# Supplementary Note: Computed effects of nanobody mutations at a proline-centred helical site

## The site and the starting nanobody

The most distinctive feature of this site is a proline. It sits within a helical stretch of the target, exposed and rigid, with nonpolar neighbours on both sides and acidic residues at the loop edge nearby. The target is a putative translation initiation inhibitor of the yjgF family from Pseudomonadota, and the chain shown may be one domain of it. The binder is a nanobody. Structures and binding effects alike are computed here, not measured, and whether any of these designs binds in reality is unknown.

Target sequence: MYLAGQIAEDTDQDITGQTREVLGHIDCLLKEANSNKAHLLSVQIYISDMIHFPGMNAVWDSWVAEDNTPPRATVEAKLANPACLVEIVVIAAQRS

Starting nanobody sequence: EVQLLESGGGLVQPGGSLRLSCAASGRTDSIYIMAWFRQAPGKERELVSEISRGGKTNYADSVKGRFTISRDNSKNTLYLQMNSLKPEDTAVYYCNAFAKRGIPLPSYWGQGTLVTVSS

In silico complex, binder last:
Amino acid sequence: MYLAGQIAEDTDQDITGQTREVLGHIDCLLKEANSNKAHLLSVQIYISDMIHFPGMNAVWDSWVAEDNTPPRATVEAKLANPACLVEIVVIAAQRS
Amino acid sequence: EVQLLESGGGLVQPGGSLRLSCAASGRTDSIYIMAWFRQAPGKERELVSEISRGGKTNYADSVKGRFTISRDNSKNTLYLQMNSLKPEDTAVYYCNAFAKRGIPLPSYWGQGTLVTVSS
């Protein structure tokens, strides 16, 4: 199952807030698809500037499933909306 | 391979100031981004501020205008100037550093320094 790239709706938030919102969107979408974060297969993270890496990573580390740490790549990229600090794309297995 | 040691914590009255330091030792030439985090009792650790090797900075909304992060690359030391302190700033403050290379990117944490803001 492939999710569209997720971004925060409230882009006035700092990196911590935007990352939390994005992961919340992913939680909701996974649940709707009969899946959850323990079934993540692949994660691609885009941040607008590498300065955001510590803040983004701390939120991710507190969110990620304890018994399933998916392969993750993080790169700096110019995002379509300059107020977006982070965008996350996931691939997940569905539950049987 | 990188050791981080925080200092400068203590007890201060509301409205007061403190300056935290974090001395880095070991393979410090690999350090790319440094940050301050804090953790209040019963709460999750949260980002306070971050700084790149080139001096670019970022702040959590809760500390903007009150805290200033800086680093001295020649001394491999990170600083946090904390002004207009409030009781909600009470926490253990941690120094964090990320190396430029590695798979996964190596990160390092200090042991923390306690800041208490109380009248």

Numbering runs sequentially along each chain. The proline is target P54, flanked by target M50, I51, H52, F53 and G55; target D49 and D14 lie in the adjoining loops. In the starting model, nanobody I33 and A35 (CDR1), F37 (framework) and F98 (CDR3) all lay against P54. F98 also touched target F53 and N57, and L105 (CDR3) touched F53. In CDR2, the E50 side chain hydrogen-bonded to the backbone of target G55, and K56 formed a salt bridge with target D49. Framework D61 made a hydrogen bond to target D14 through its own backbone, although its side chain brought a second negative charge close to that aspartate.

Each design below is compared with the reference, meaning the best design up to that point.

## The CDR2 edge and the aromatics of CDR1 and CDR3

The first design carried N58Y in CDR2. Its predicted affinity was much lower, so the starting nanobody remained the reference. N58 had made only slight contact with target I15, I51 and H52, and the model could not place the tyrosine reliably. The likeliest reason is size: a bulky ring replaced a small polar side chain.

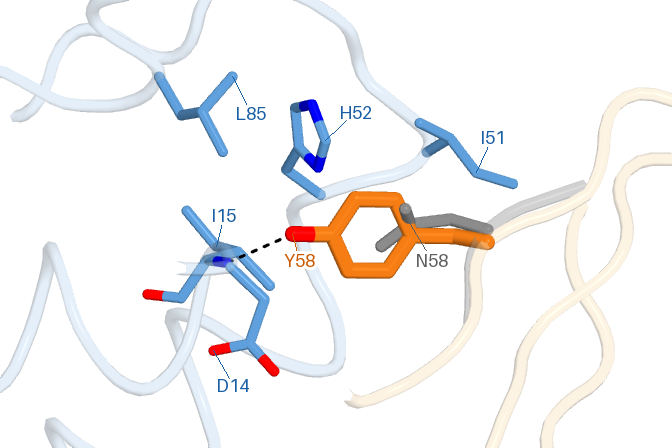
Close-up of N58Y, with the old side chain in gray, the new one in orange and target residues D14, I15, I51, H52 and L85 in blue. Throughout, dashed lines are the polar contacts of just the one model drawn; the text follows the consensus of the predictions, so the two can differ.

The second design carried K56Y, also in CDR2, and was predicted to bind far worse; the reference did not change. K56 had rested against target D49 and paired with its charge. Tyrosine cannot supply a positive charge, which probably accounts for much of the loss, and its own position was not modelled with confidence.

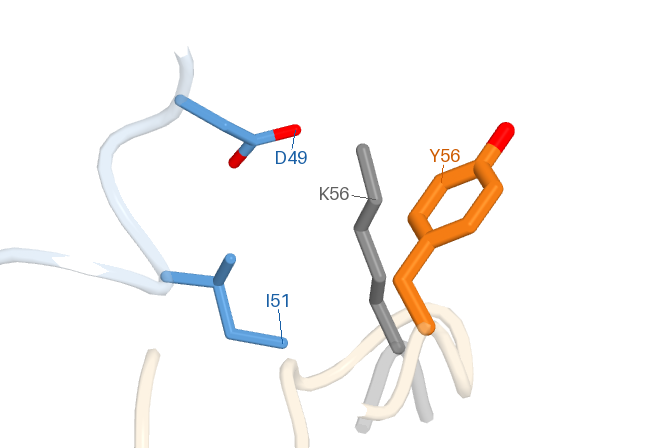
Close-up of K56Y beside target residues D49 and I51.

The third design joined Y32F in CDR1 to F98W in CDR3. Predicted binding was stronger, and this pair became the new reference. Y32 had only grazed target M50, whereas F32 settled against it. W98 kept the contacts of F98 with target F53, P54 and N57, and the D61 side chain gained a hydrogen bond to the backbone of D14. Losing a hydroxyl next to a methionine and enlarging an aromatic surface beside a proline both plausibly suit this nonpolar area, but the two mutations were not separated.

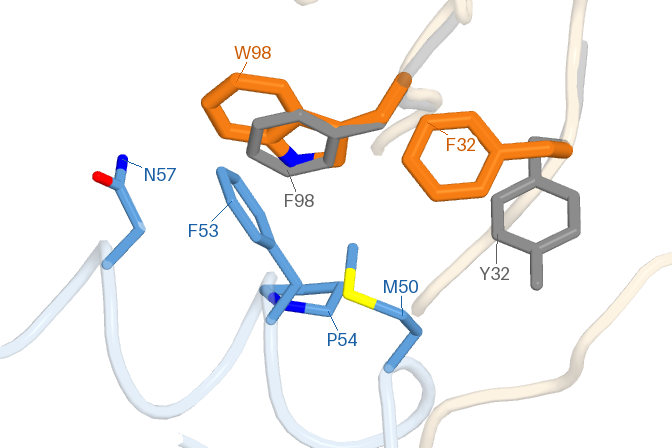
Close-up of Y32F and F98W near target residues M50, F53, P54 and N57.

The fourth design combined S52L with N58Q, both in CDR2. By the model it was much less likely to bind, and the reference stood. S52 had brushed target I51, and N58 had lightly touched I15, I51 and H52; neither replacement was placed reliably. Both new side chains are larger than the old ones, which may have crowded this edge, though the design cannot show which mattered more.

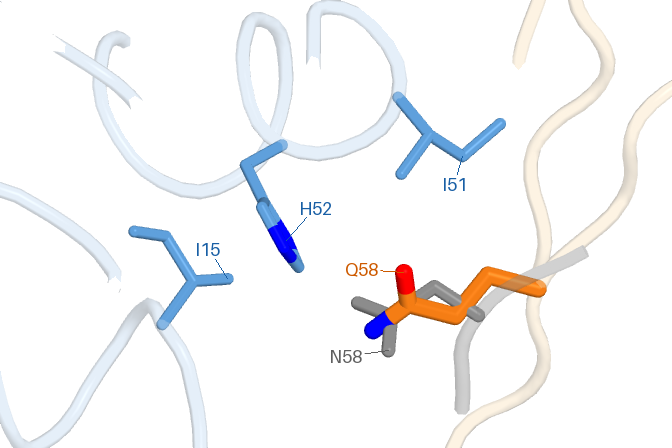
Close-up of N58Q beside target residues I15, I51 and H52.

The fifth design returned to N58Y, now in the background containing F32 and W98. Predicted affinity was again much lower, and the reference was retained. The slight contacts of N58 with target I15, I51 and H52 gave way to a tyrosine with no dependable position. The new aromatics elsewhere had not made room for this ring, consistent with a limit on size at position 58.

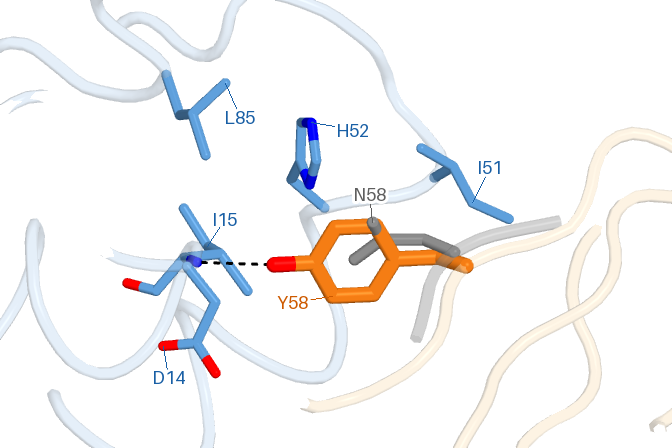
Close-up of N58Y in the updated background, with target residues D14, I15, I51, H52 and L85.

## CDR1 and CDR2 around the proline

The sixth design carried I33A in CDR1, and its predicted binding was weaker; the reference was unchanged. I33 had covered target M50, I51 and P54, while A33 reached only P54. Some contacts appeared elsewhere, including F32 on F53 and a hydrogen bond from E50 to H52, but the D61 side chain lost its bond to the backbone of D14. The loss of nonpolar surface at position 33 is the simplest explanation.

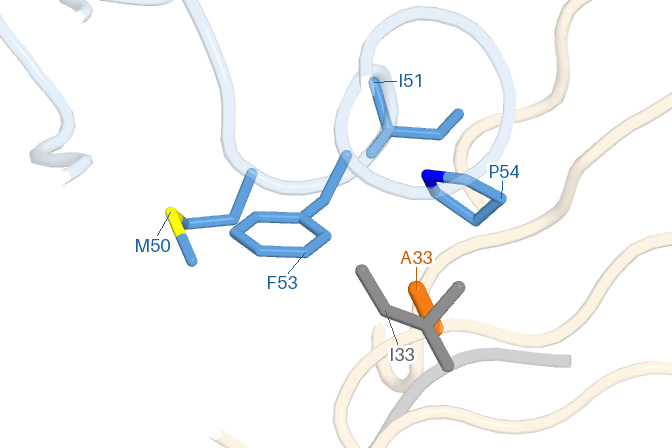
Close-up of I33A near target residues M50, I51, F53 and P54.

The seventh design placed a lysine at the same position, I33K. It was predicted to bind far worse and was not carried forward. In place of isoleucine's contacts with target M50, I51 and P54, the model offered no trustworthy arrangement. A charged side chain is probably costly to bury among these nonpolar residues.

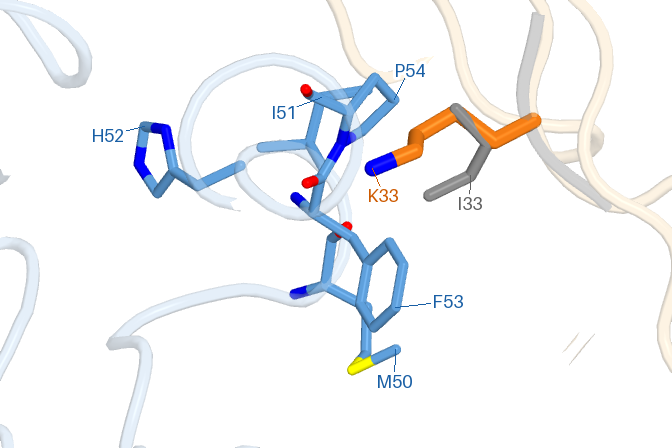
Close-up of I33K, laid onto the earlier design's pose, with target residues M50, I51, H52, F53 and P54.

The eighth design carried E50Q in CDR2. Predicted affinity was lower, and the reference stayed in place. The E50 side chain had touched target I51 and hydrogen-bonded to the backbone of G55. Q50 kept both interactions and added a hydrogen bond to the backbone of I51 as well as contacts with H52 and P54. The contacts therefore do not explain the decline.

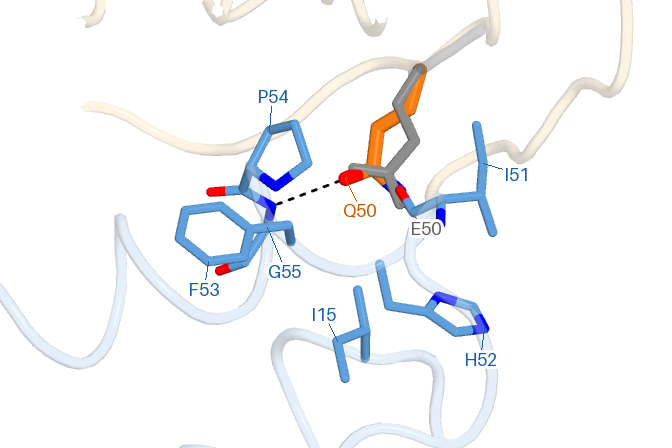
Close-up of E50Q among target residues I15, I51, H52, F53, P54 and G55.

The ninth design paired I33V with W98F, and predicted binding was essentially unchanged, so the reference was kept. V33 still covered target I51 and P54 but no longer reached M50, while F98 retained the tryptophan's contacts with F53, P54 and N57. F32 gained contact with F53, and D61 lost its side-chain bond and its packing at D14. Both replacements preserved nonpolar character, which may be why the pair was tolerated; any opposing individual effects remain hidden.

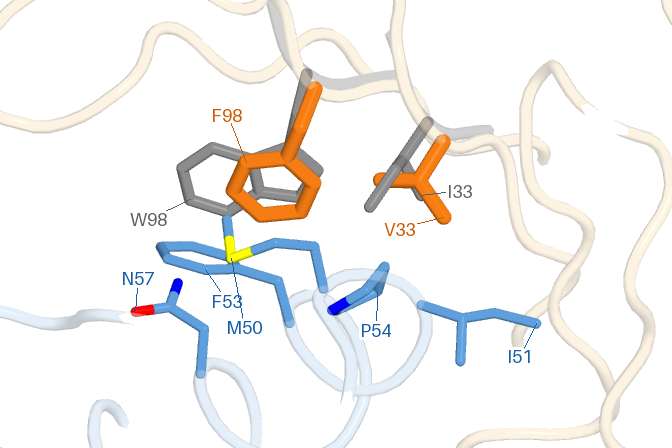
Close-up of I33V and W98F with target residues M50, I51, F53, P54 and N57.

The tenth design combined E50Q with N58E. By the model it was far less likely to bind, and the reference did not move. Q50 again hydrogen-bonded to the backbone of target I51 and G55, and E58 made fuller contact with I51 and H52 than N58 had. The interface thus looked well populated, and its contacts do not account for the fall. E50Q alone had given a smaller drop, which hints that N58E added a cost of its own.

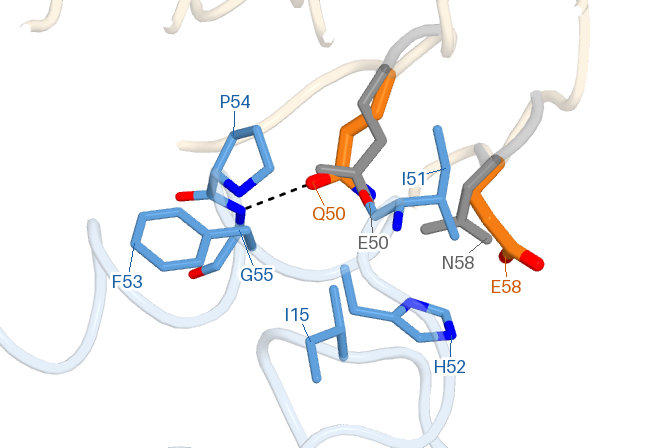
Close-up of E50Q and N58E with target residues I15, I51, H52, F53, P54 and G55.

The eleventh design combined A35F in CDR1 with N58Q in CDR2. Its predicted binding was greatly reduced, and it was set aside. A35 had lain directly against target P54, and N58 had made its usual light contacts; neither new side chain was confidently placed. A phenylalanine is much larger than an alanine and may not fit between the nanobody and the proline, but N58Q could also have contributed.

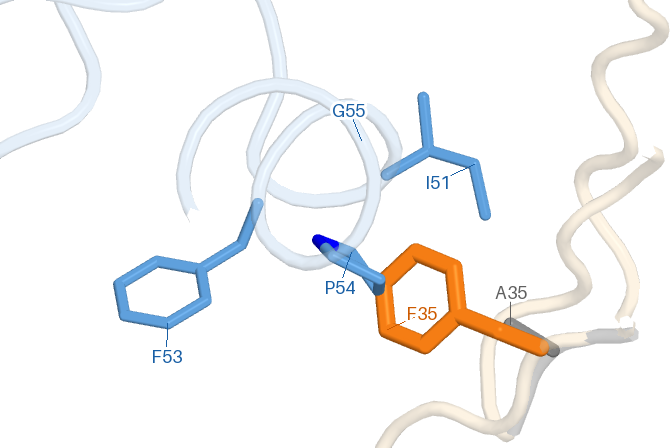
Close-up of A35F, laid onto the earlier design's pose, with target residues I51, F53, P54 and G55.

The twelfth design joined F32W in CDR1 to I51V in CDR2. Predicted affinity was about the same, and the reference remained. W32 kept the contact with target M50, and V51 touched target I51 as faintly as the nanobody's own I51 had. I33 lost its contact with M50. Exchanging one aromatic for another, and one branched aliphatic for another, preserved the local chemistry, which fits the flat result.

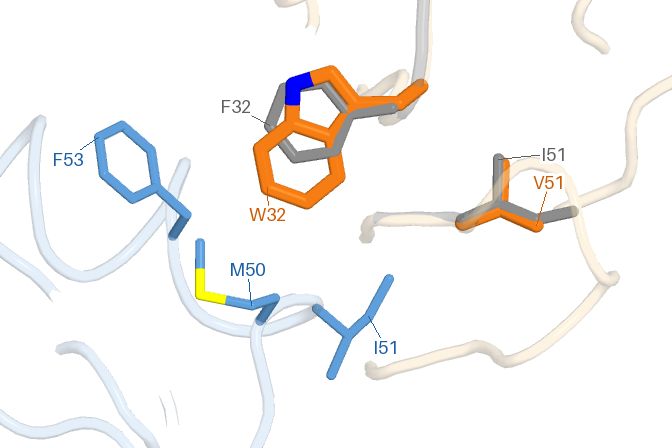
Close-up of F32W and I51V near target residues M50, I51 and F53.

## The CDR3 tip and the neighbouring CDR loops

The thirteenth design carried a single CDR3 mutation, L105F. Predicted binding was improved, and it became the new reference. In the previous reference, L105 had no steady contact with the target; F105 lay against target F53. The larger aromatic surface offered to another aromatic is a reasonable explanation, and here the gain belongs to one mutation alone.

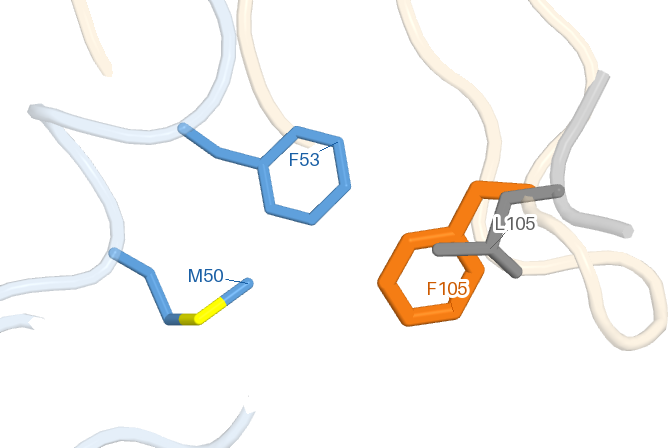
Close-up of L105F with target residues M50 and F53.

The fourteenth design combined I33V in CDR1 with N58D in CDR2. It was predicted to bind better and replaced the reference. V33 kept target I51 and P54 while giving up M50, which F105 now touched. D58 formed a hydrogen bond to target H52, where N58 had made only slight contact. F32 also reached F53, and E50 reached H52. A compact acidic group near a histidine is plausible chemistry, but the design does not separate N58D from I33V.

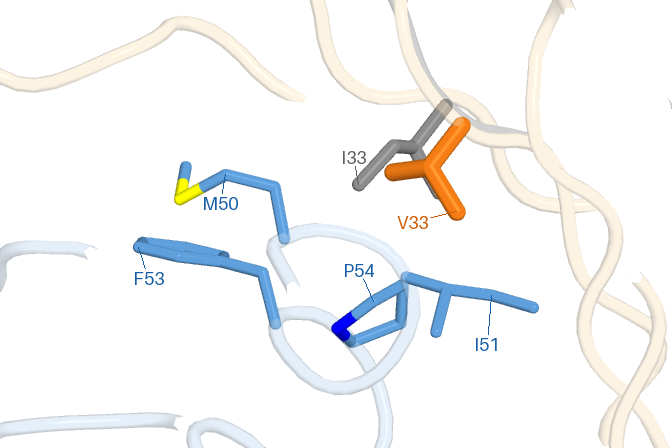
Close-up of I33V near target residues M50, I51, F53 and P54.

The fifteenth design paired F32M with I51L. Predicted affinity was lower, and the reference was retained. F32 had touched both target M50 and F53; M32 kept only M50. L51 changed little at target I51, but K56 no longer rested against D49. The loss of an aromatic ring beside F53 may have contributed, although I51L came with it.

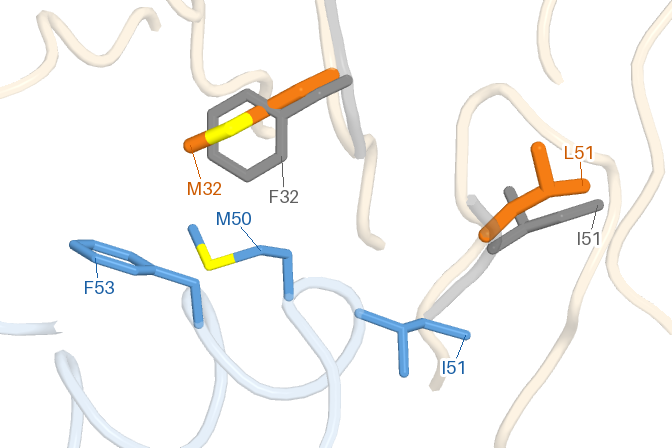
Close-up of F32M and I51L with target residues M50, I51 and F53.

The sixteenth design joined T57G in CDR2 to N96L in CDR3, and the model predicted much weaker binding; the reference held. Directly, little changed: G57 still grazed target I51, and L96 still grazed P54. The losses lay elsewhere, with F32 leaving F53, E50 leaving P54 and K56 leaving D49. One or both mutations may have disturbed the neighbouring loops, but they cannot be told apart.

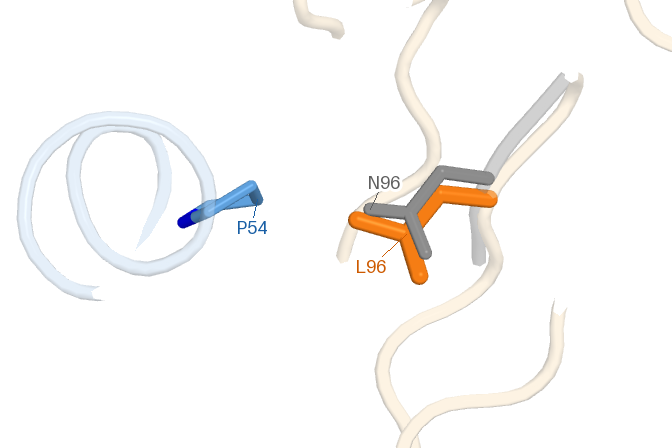
Close-up of N96L beside target residue P54.

The seventeenth design combined E50Q with I51T, both in CDR2. Predicted binding was unchanged, so the reference was not replaced. Q50 hydrogen-bonded to H52 and to the backbone of target I51 and G55, and T51 touched target I51 only lightly. K56 lost its packing on D49 and I51, and D58 lost its hydrogen bond to H52. New polar contacts may have offset these losses, but the contacts alone do not settle it.

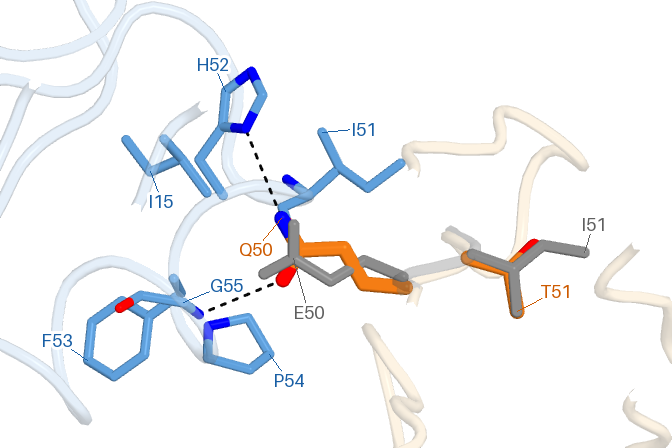
Close-up of E50Q and I51T with target residues I15, I51, H52, F53, P54 and G55.

The eighteenth design carried N96Y in CDR3. It was predicted to bind far worse, and the reference stood. Y96 lay more fully against target P54 than N96 had, and W98 gained M50, yet F32 lost F53 and E50 lost both H52 and P54. The bulky ring probably gained its own contact at the expense of its neighbours.

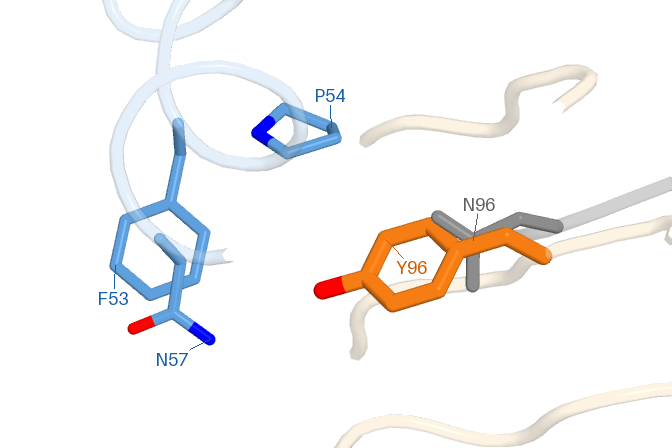
Close-up of N96Y with target residues F53, P54 and N57.

## The final interface

The best design overall was the one that introduced I33V and N58D. Relative to the starting nanobody it carried Y32F + I33V + N58D + F98W + L105F, and its predicted affinity was far higher.

Final nanobody sequence: EVQLLESGGGLVQPGGSLRLSCAASGRTDSIFVMAWFRQAPGKERELVSEISRGGKTDYADSVKGRFTISRDNSKNTLYLQMNSLKPEDTAVYYCNAWAKRGIPFPSYWGQGTLVTVSS

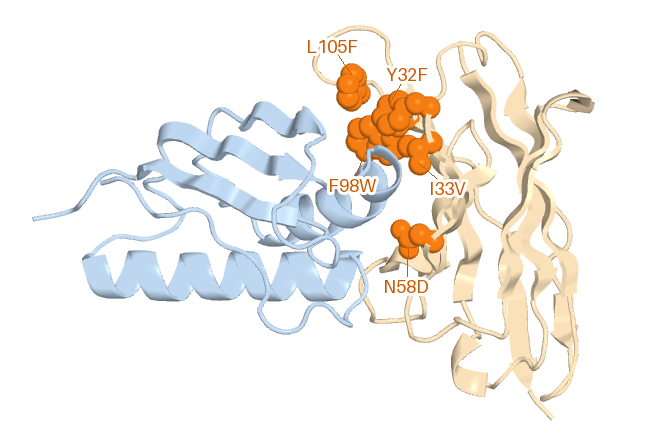
The whole final complex, with the target in pale blue, the nanobody in pale orange and the side chains that differ from the start as orange spheres.

## What this target wants from a binder

The predictions favored a nonpolar surface built around target P54 and F53, held at its edges by a few well-placed polar groups. At nanobody position 33, a mid-sized aliphatic side chain was preferred: isoleucine and valine both appeared in strong designs, alanine covered too little, and lysine was strongly disfavored. Aromatic residues suited positions 32, 98 and 105. Only the phenylalanine at 105 was shown to help by itself; at 98, phenylalanine and tryptophan both served, and the evidence at 32 always came from paired mutations.

At the edge, the predictions favored keeping a positive charge at position 56, opposite target D49. Position 58 favored a small polar side chain, with aspartate part of the best design. Tyrosine there was strongly disfavored in two backgrounds, while glutamine and glutamate appeared only in poor pairs. Glutamate at position 50 was the safer choice, since glutamine alone was worse, although glutamine with I51T was neutral.

The predictions also advised against bulk where space seemed short. Asparagine was best left at position 96, where tyrosine gained a contact but weakened the whole. Alanine at 35 and serine at 52 were likewise better kept, with less certainty, because their larger replacements were tried only alongside N58Q. The broader lesson is that an added contact was no guarantee of better predicted binding: a new side chain also had to leave its neighbours in place.